# Side-chain substitutions in a nanobody directed against HicB

The site addressed here on the pilus assembly protein HicB, from Mycobacteriaceae, poses a mixed chemical problem. A loop rich in leucine and aromatic residues lies beside a helix that carries acidic side chains among its nonpolar ones. A binder spanning both has to cover hydrophobic surface while accommodating charges and backbone groups that would otherwise be satisfied by water.

Target sequence: MTQYTYRAEWLPDEKEYIGRCLEFPLLWSRGLSAGAAIADIEKQVEQEVADLLASDMDPPESLTDRHYTGKFMVRASPMLHARLTVEATEQGVSLNQWVIQKLAGRPPVSLSDFY

Starting nanobody (VHH) sequence: QVQLQESGGGLVQPGGSLRLSCAASGFTFSNYAMSWVRQAPGEGREWVSSIDGIDGSTYYADSVKGRFTIARDNVKNTLYLLMDSLKSDDTAVYYCARSSTPRGPFSSWGQGTQVTVSS

Backbone model:
Amino acid sequence: MTQYTYRAEWLPDEKEYIGRCLEFPLLWSRGLSAGAAIADIEKQVEQEVADLLASDMDPPESLTDRHYTGKFMVRASPMLHARLTVEATEQGVSLNQWVIQKLAGRPPVSLSDFY
Amino acid sequence: QVQLQESGGGLVQPGGSLRLSCAASGFTFSNYAMSWVRQAPGEGREWVSSIDGIDGSTYYADSVKGRFTIARDNVKNTLYLLMDSLKSDDTAVYYCARSSTPRGPFSSWGQGTQVTVSS
């Protein structure tokens, strides 16, 4: 069984919960409790996976239960590419290291230490 | 049990319009997103458009954006595709599909309806 990611949201106007699955964004469920909404969307996803397999189609891959190599391509504007390259040079690190630091949300060591 | 039946295809000149319909039965239509998918001769299937069941959000392939309009009638359990400004490249068999993702894969299809655009 594929391990998918489920969410429940309270909708005040509807006075009920909505269940969703990240890997099947067009499926949804309703429930009077968060648990009921999750149980129902799980059932819907199980049925959809069965229907896909019966039709010889591959279900979506789990977002969290798959192999990530850590390598991926990013396409950026020439302006952003140049800015990141200059910044990485100023920080004394590779472009890759600098991009990783920006994506992780860590601040520079201290900008005041370099003036 | 899930049944999807397309209709409304035909022969039309470039620049013309057609409206496709898909009658759905065997499932709770309003709970599911629906899609149109087409297949030109000798080609793979190409996603065209989707409409979700939650708020009616619509999605279109770039090749048809601005020319095609997807719509649904949850009372009549019917999916529609309004095709305007048709081009020869739109010639294909058009399938109605039940969707759980915007671009596929798709778990159920109908038999298809032929659309031919030629001068």

All structures and binding outcomes here are computed, and none has been measured. Residues are numbered sequentially along each chain, without an antibody numbering scheme. Every mutation is in the binder, and each trial is built on and compared with the incumbent, the best design up to that point.

In the starting model, the binder's CDR1 residues Tyr32 and Ala33 rest against target Leu27 and Leu26, respectively, and its CDR2 residue Ile54 meets target Trp28. CDR3 spans the target's loop and helix, using Arg98, Ser100, Thr101, Pro102, Pro105 and Ser107.

Trial 1. The Arg98Glu variant is expected to bind more weakly than the incumbent. Arg98, in CDR3, forms salt bridges with Glu48 and Asp51 of the target helix. The variant cannot be placed reliably on the target, so its contacts are unknown, but reversing the charge probably turns attraction to these carboxylates into repulsion. Arg98 is kept.

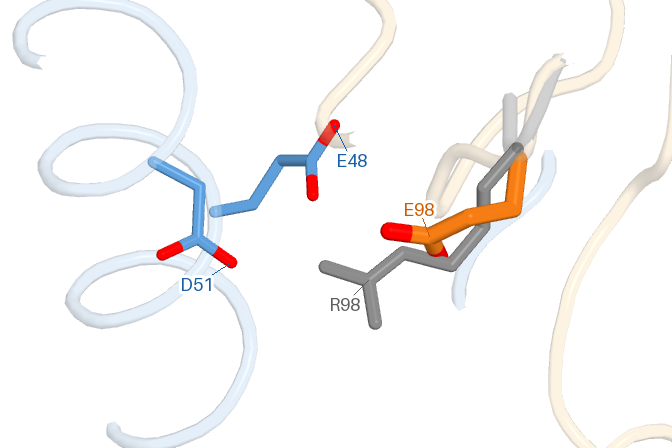
Arg98Glu, superimposed on the starting pose, with the old side chain in gray, the new one in orange and target Glu48 and Asp51 in blue. These views use one predicted model apiece and draw its polar contacts as dashes; the text follows the consensus of the predictions, so the two can differ.

Trial 2. Predicted binding by the Ser107Thr variant trails that of the incumbent. Ser107, in CDR3, hydrogen-bonds to target Glu48, lies against target Asp51 and Leu52, and makes a backbone hydrogen bond to target Ser55. Threonine retains a hydroxyl, yet no dependable binding mode emerges. Its added methyl group may not fit so close to the helix, and serine stays.

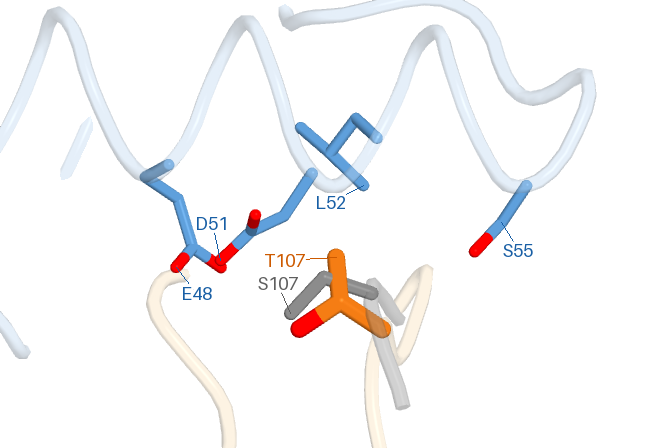
Ser107Thr beside target Glu48, Asp51, Leu52 and Ser55.

Trial 3. The computed effect of Ser107Tyr on binding, judged against the incumbent, is a reduction. Tyrosine carries its hydroxyl at the far end of an aromatic ring, whereas serine sits directly against the target helix. The variant's placement is uncertain, but together with the threonine result it suggests that space here is limited. The mutation is dropped.

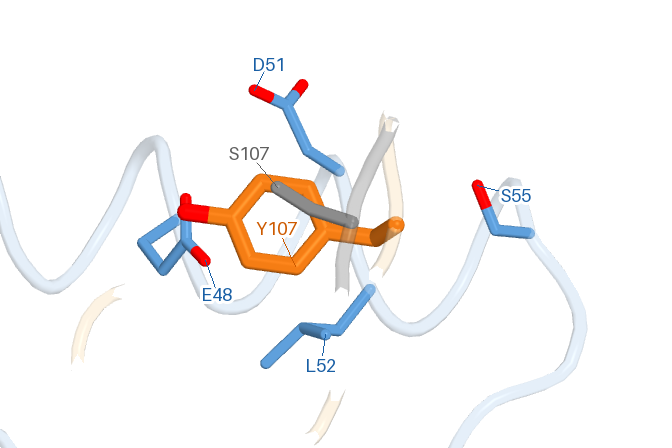
Ser107Tyr, superimposed on the starting pose, with target Glu48, Asp51, Leu52 and Ser55.

Trial 4. With Gly53Trp and Ser100Val together, predicted binding deteriorates. Gly53, in CDR2, only grazes target Trp28. Ser100, in CDR3, nestles among target Phe24, Leu27 and Glu48, hydrogen-bonds to that glutamate, and pairs its backbone with that of target Leu26. Both mutations add bulk, and with no trustworthy model of the new complex, either could be responsible. Neither is retained.

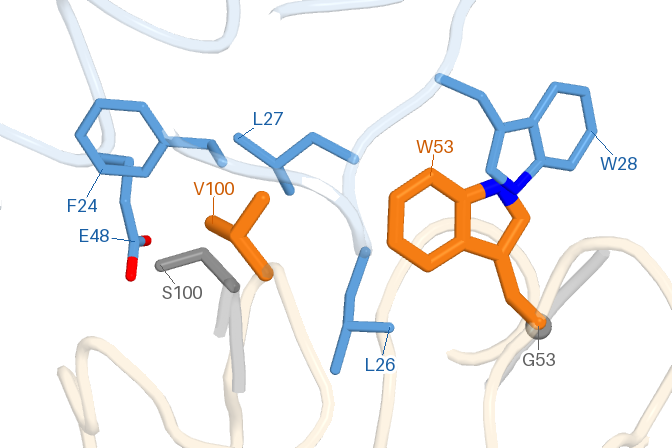
Gly53Trp and Ser100Val, superimposed on the starting pose, with target Phe24, Leu26, Leu27, Trp28 and Glu48.

Trial 5. The modelled grip of the Ser100Asp variant on the target loosens. Its binding geometry is unresolved, but in the incumbent's arrangement aspartate would bring a larger, negatively charged group up to target Glu48 and the nonpolar Phe24 and Leu27. Crowding, repulsion and the cost of burying a charge are all plausible causes. The starting design remains the incumbent.

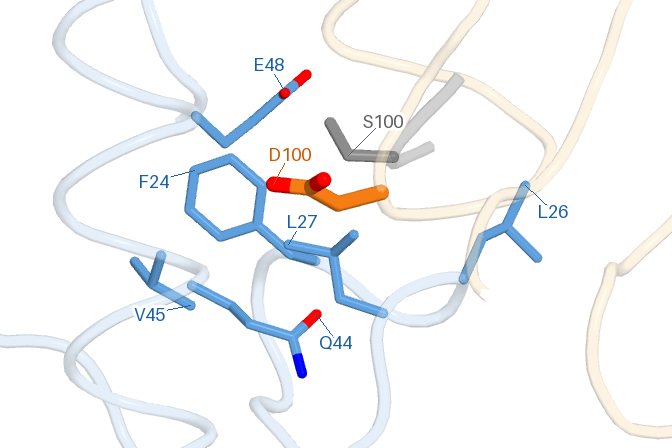
Ser100Asp, superimposed on the starting pose, with target Phe24, Leu26, Leu27, Gln44, Val45 and Glu48.

Trial 6. Carrying Ile54Phe and Pro102Leu, the binder is predicted to form a stronger interaction with the target than the incumbent does. In CDR2, Ile54 packs only against target Trp28, whereas Phe54 also reaches Leu11 and Ile18 on the target's strands. In CDR3, the packing of Pro102 against target Pro25 and Leu26 gives way to a glancing contact between Leu102 and target Leu26. Binder Tyr32 also loses its packing against target Leu27. The wider hydrophobic coverage of the phenyl ring is the likelier source of the gain, although the trial does not separate the two mutations. Both pass into the new incumbent.

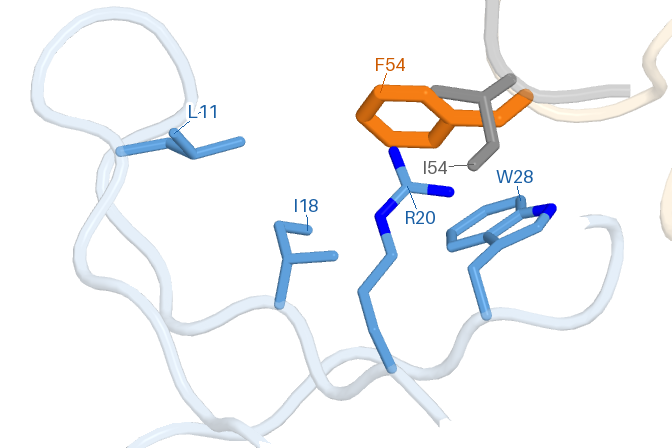
Ile54Phe with target Leu11, Ile18, Arg20 and Trp28.

Trial 7. The variant combining Phe54Ile and Thr101Ser is expected to bind far more weakly than the incumbent. It gives up the ring that covers target Leu11, Ile18 and Trp28, and removes a methyl group from Thr101, which in the incumbent lies against target Phe24 and Pro25. No reliable complex is obtained. Lost nonpolar packing at either position could explain the drop, and both mutations are discarded.

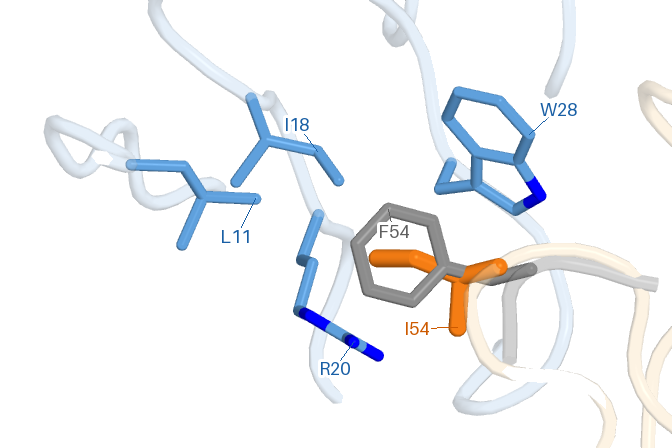
Phe54Ile with target Leu11, Ile18, Arg20 and Trp28.

Trial 8. Computed binding by the variant with Gly53Asp and Ser99Gly falls far behind that of the incumbent. Gly53 merely brushes target Trp28, as the CDR3 residue Ser99 does target Leu26, and the variant has no well-defined placement. These marginal contacts do not explain so large a loss. Removing one glycine and introducing another may alter the shapes of the binder's loops, and neither change is kept.

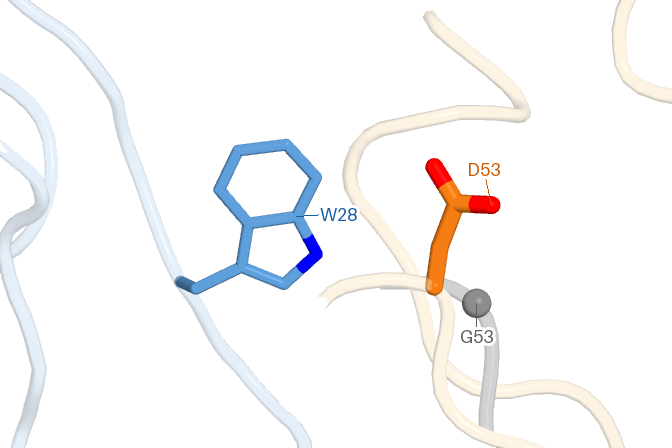
Gly53Asp next to target Trp28.

Trial 9. The predicted effect of Ser100Met on binding is a large reduction. Methionine might seem suited to target Phe24 and Leu27, but serine occupies a spot where the binder's backbone comes close enough to bond with that of target Leu26. Although the variant's geometry is uncertain, a long side chain could push the chains apart. Limited room would also fit the aspartate result and the pair containing valine. Ser100 stays.

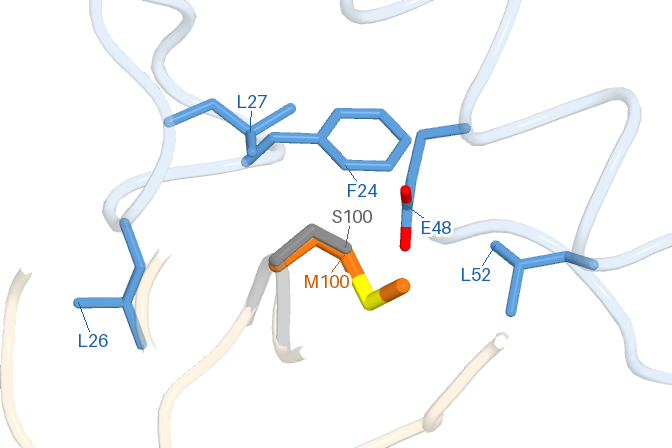
Ser100Met among target Phe24, Leu26, Leu27, Glu48 and Leu52.

Trial 10. With Ser107Val, modelled binding deteriorates sharply. Valine cannot reproduce the serine's side-chain hydrogen bond to target Glu48, and no convincing arrangement of the complex is found. Since threonine has a hydroxyl and is also disfavored, the branching that the two share next to the backbone is a plausible common cause. The incumbent is unchanged.

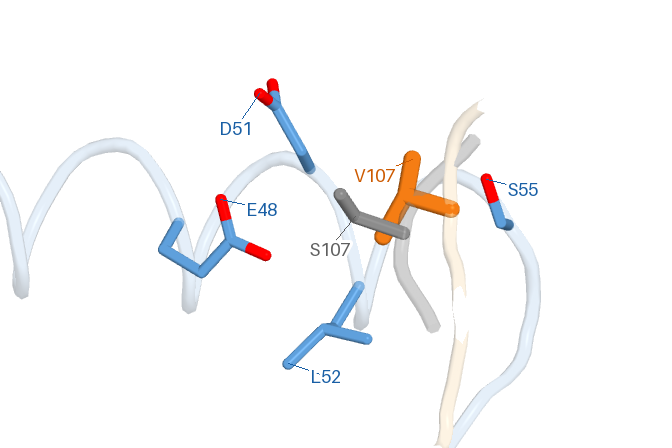
Ser107Val beside target Glu48, Asp51, Leu52 and Ser55.

Trial 11. The predicted grip of the Phe54Gly variant on the target loosens greatly. Glycine has no side chain to lay over target Leu11, Ile18 and Trp28, and the variant cannot be positioned with confidence. This single mutation supports an important role for the ring's packing, though extra flexibility in CDR2 may add to the loss. Phe54 is retained.

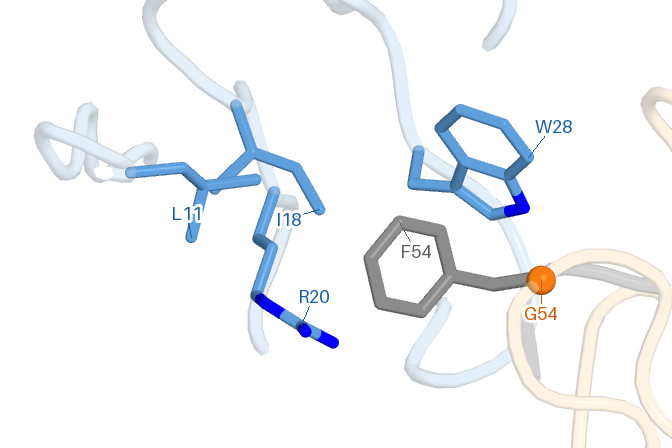
Phe54Gly with target Leu11, Ile18, Arg20 and Trp28.

Trial 12. Carrying Ser107Gly, the binder forms an interaction whose computed strength roughly matches that of the incumbent. Gly107 keeps the backbone hydrogen bond to target Ser55 but loses the bond to target Glu48 and the packing against target Asp51 and Leu52. Elsewhere, binder Tyr32 regains target Leu27 and binder Phe54 reaches target Arg20, which may compensate. Smallness appears to matter more at position 107 than the hydroxyl does. With no clear gain, serine stays.

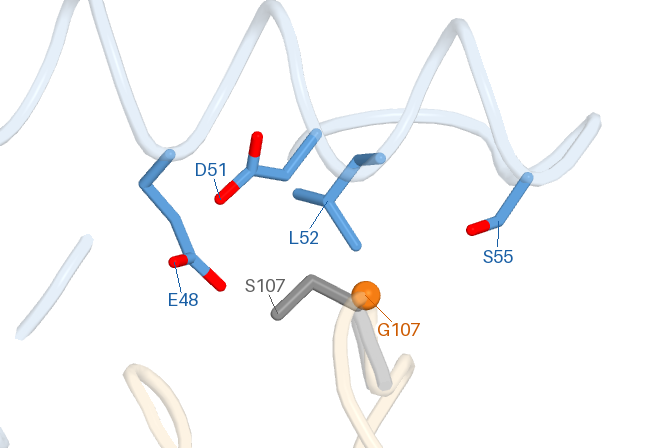
Ser107Gly beside target Glu48, Asp51, Leu52 and Ser55.

Trial 13. The Pro105Tyr variant is expected to show much weaker binding than the incumbent. Pro105, in CDR3, sits against target Leu52 and Met57, where the helix gives way to a loop. Contacts for tyrosine cannot be assigned reliably. Proline offers both a compact nonpolar surface and a constrained backbone, and losing either could matter. Pro105 is kept.

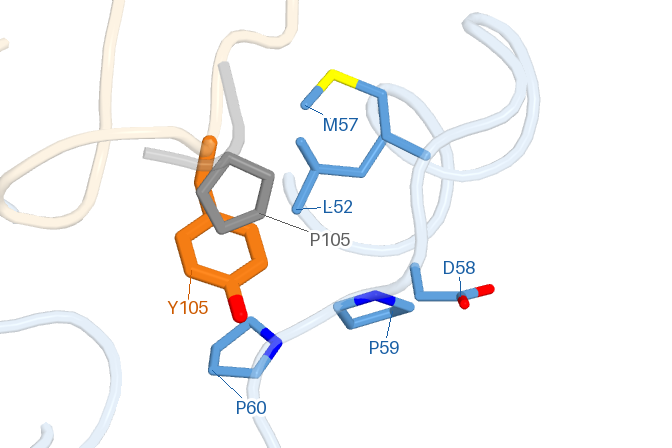
Pro105Tyr with target Leu52, Met57, Asp58, Pro59 and Pro60.

Trial 14. Predicted binding by the Arg98His variant trails that of the incumbent by a wide margin. Histidine is shorter than arginine and mostly uncharged at neutral pH, so it is unlikely to sustain the salt bridges to target Glu48 and Asp51. The variant yields no dependable structure to check this. Read with Arg98Glu, the result suggests that avoiding repulsion is not enough and that a long, positively charged side chain is needed. Arginine remains.

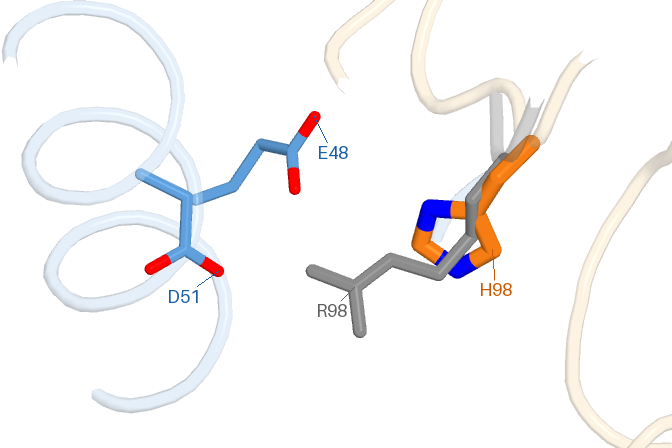
Arg98His with target Glu48 and Asp51.

Trial 15. The computed effect of Ser50Val on binding, judged against the incumbent, is an improvement. Ser50, in CDR2, has no persistent contact with the target, and Val50 only just reaches target Leu26. Other contacts shift as well, with binder Tyr32 settling against target Leu27 and binder Phe54 extending to target Arg20. The direct contact seems too light to account for the gain, so valine may act partly by adjusting the neighboring loops. Val50 joins Phe54 and Leu102 in the incumbent.

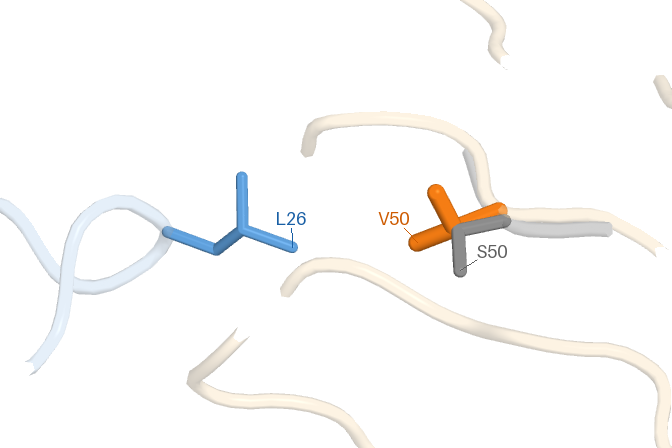
Ser50Val near target Leu26.

Trial 16. With Ser100Ala, predicted binding holds about steady. Ala100 preserves the packing against target Phe24, Leu27 and Glu48 and the main-chain hydrogen bond with target Leu26, losing only the side-chain bond to the glutamate. The hydroxyl thus seems dispensable, perhaps because its bond does little more than replace one to water. This supports size as the main constraint at position 100. The incumbent keeps serine.

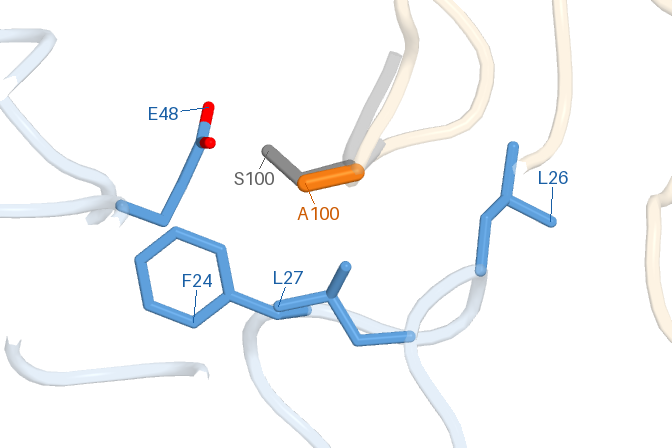
Ser100Ala among target Phe24, Leu26, Leu27 and Glu48.

Trial 17. The modelled grip of the Phe106Val variant neither tightens nor loosens appreciably. Either residue at this CDR3 position only skims target Leu52 and Met57. In the variant, binder Trp109 gains packing against target Ser55 and Met57, while binder Phe54 loses target Leu11. These shifts may offset each other, and the ring at 106 does not appear essential. The mutation is not carried forward.

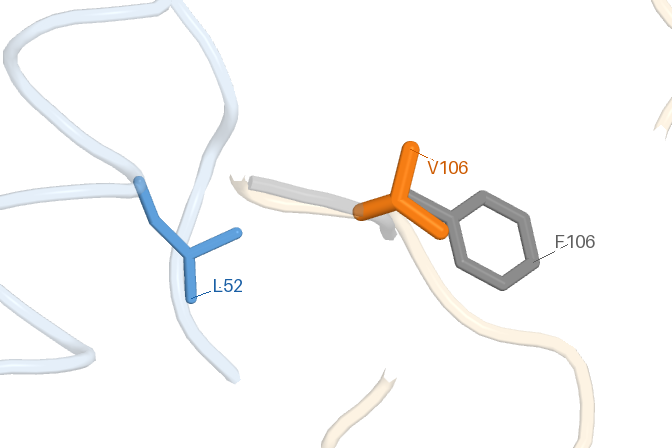
Phe106Val near target Leu52.

Trial 18. Carrying Ser99Ala and Ser100Ala, the binder is predicted to interact with the target about as strongly as the incumbent does. Ser99 lightly contacts target Leu26 and Leu27, and Ala99 brushes only the former. Ala100 again keeps its packing and backbone bond while giving up the hydrogen bond to target Glu48. Neither hydroxyl seems necessary, but removing them brings no advantage, so both serines stay.

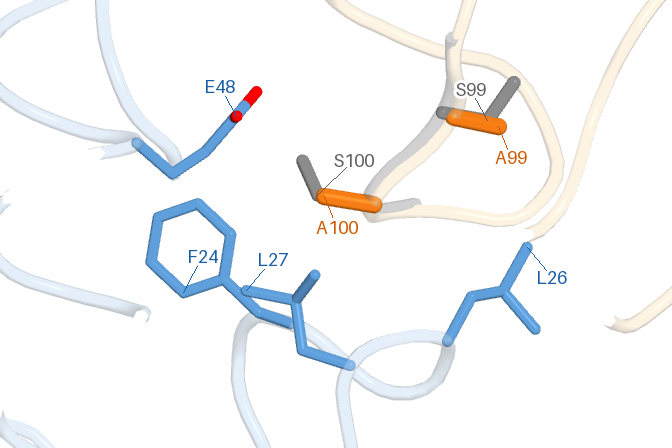
Ser99Ala and Ser100Ala with target Phe24, Leu26, Leu27 and Glu48.

Trial 19. The Ala33Gly variant is expected to bind more strongly than the incumbent. Ala33, in CDR1, packs against target Leu26, whereas Gly33 forms a backbone-to-backbone hydrogen bond with it. Nearby, binder Ser30 gains a backbone hydrogen bond to target Trp28, and binder Asn31 loses one to that tryptophan while gaining one to target Gln44. Binder Asp52 also comes to rest on target Leu26. Removing the methyl group probably lets CDR1 approach closely enough for the main chains to pair. The mutation is adopted.

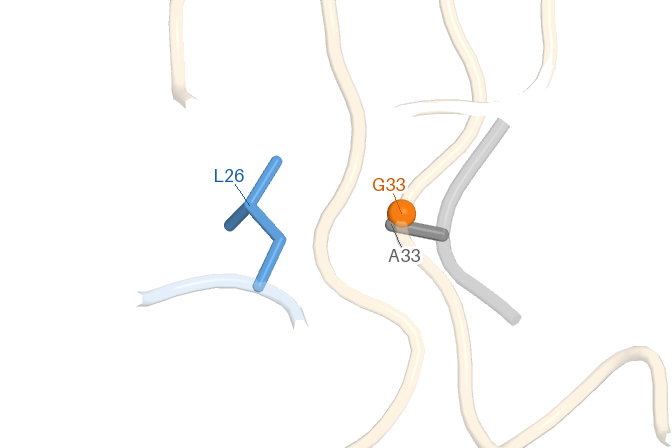
Ala33Gly next to target Leu26.

The best design overall carries Ala33Gly, Ser50Val, Ile54Phe and Pro102Leu. It is predicted to bind far better than the starting nanobody, and its interface is modelled with confidence.

Final sequence: QVQLQESGGGLVQPGGSLRLSCAASGFTFSNYGMSWVRQAPGEGREWVSVIDGFDGSTYYADSVKGRFTIARDNVKNTLYLLMDSLKSDDTAVYYCARSSTLRGPFSSWGQGTQVTVSS

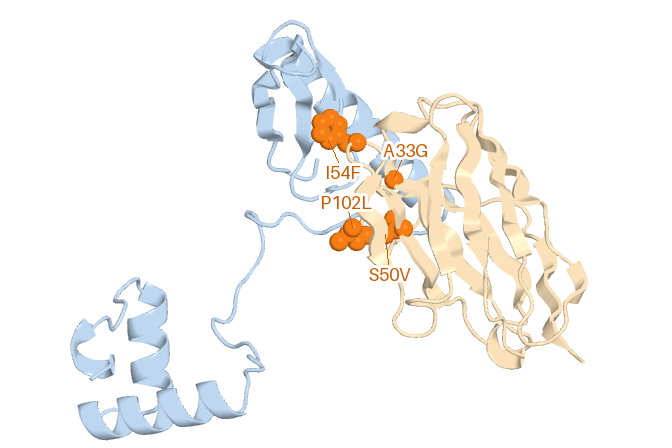
The whole final complex, with the target in pale blue, the binder in pale orange and the side chains that differ from the start as orange spheres.

Along the target's hydrophobic loop, the predictions favor small binder residues that allow backbone hydrogen bonds. In the final model, binder Gly33 and Ser100 both pair with the main chain of target Leu26, and binder Asn31 pairs with that of target Trp28, while binder Tyr32 lies against target Leu27 and Gln44. Glycine is preferred to alanine at position 33, and serine or alanine serves at 100. Bulk is favored at position 54, where phenylalanine covers target Leu11, Ile18, Arg20 and Trp28. Valine is preferred to serine at 50, possibly for indirect reasons. Binder Leu102 ends up packed against target Leu26, but its own contribution is untested.

Along the target helix, the predictions favor arginine at binder position 98 to engage target Glu48 and Asp51, proline at 105 against target Leu52 and Met57, and serine or glycine at 107, with its backbone bonded to target Ser55. They disfavor glutamate or histidine at 98, larger or acidic residues at 100, tyrosine at 105, branched or aromatic residues at 107, and removal of the ring at 54. Replacing binder Gly53 also warrants caution, although it is tested only alongside other mutations.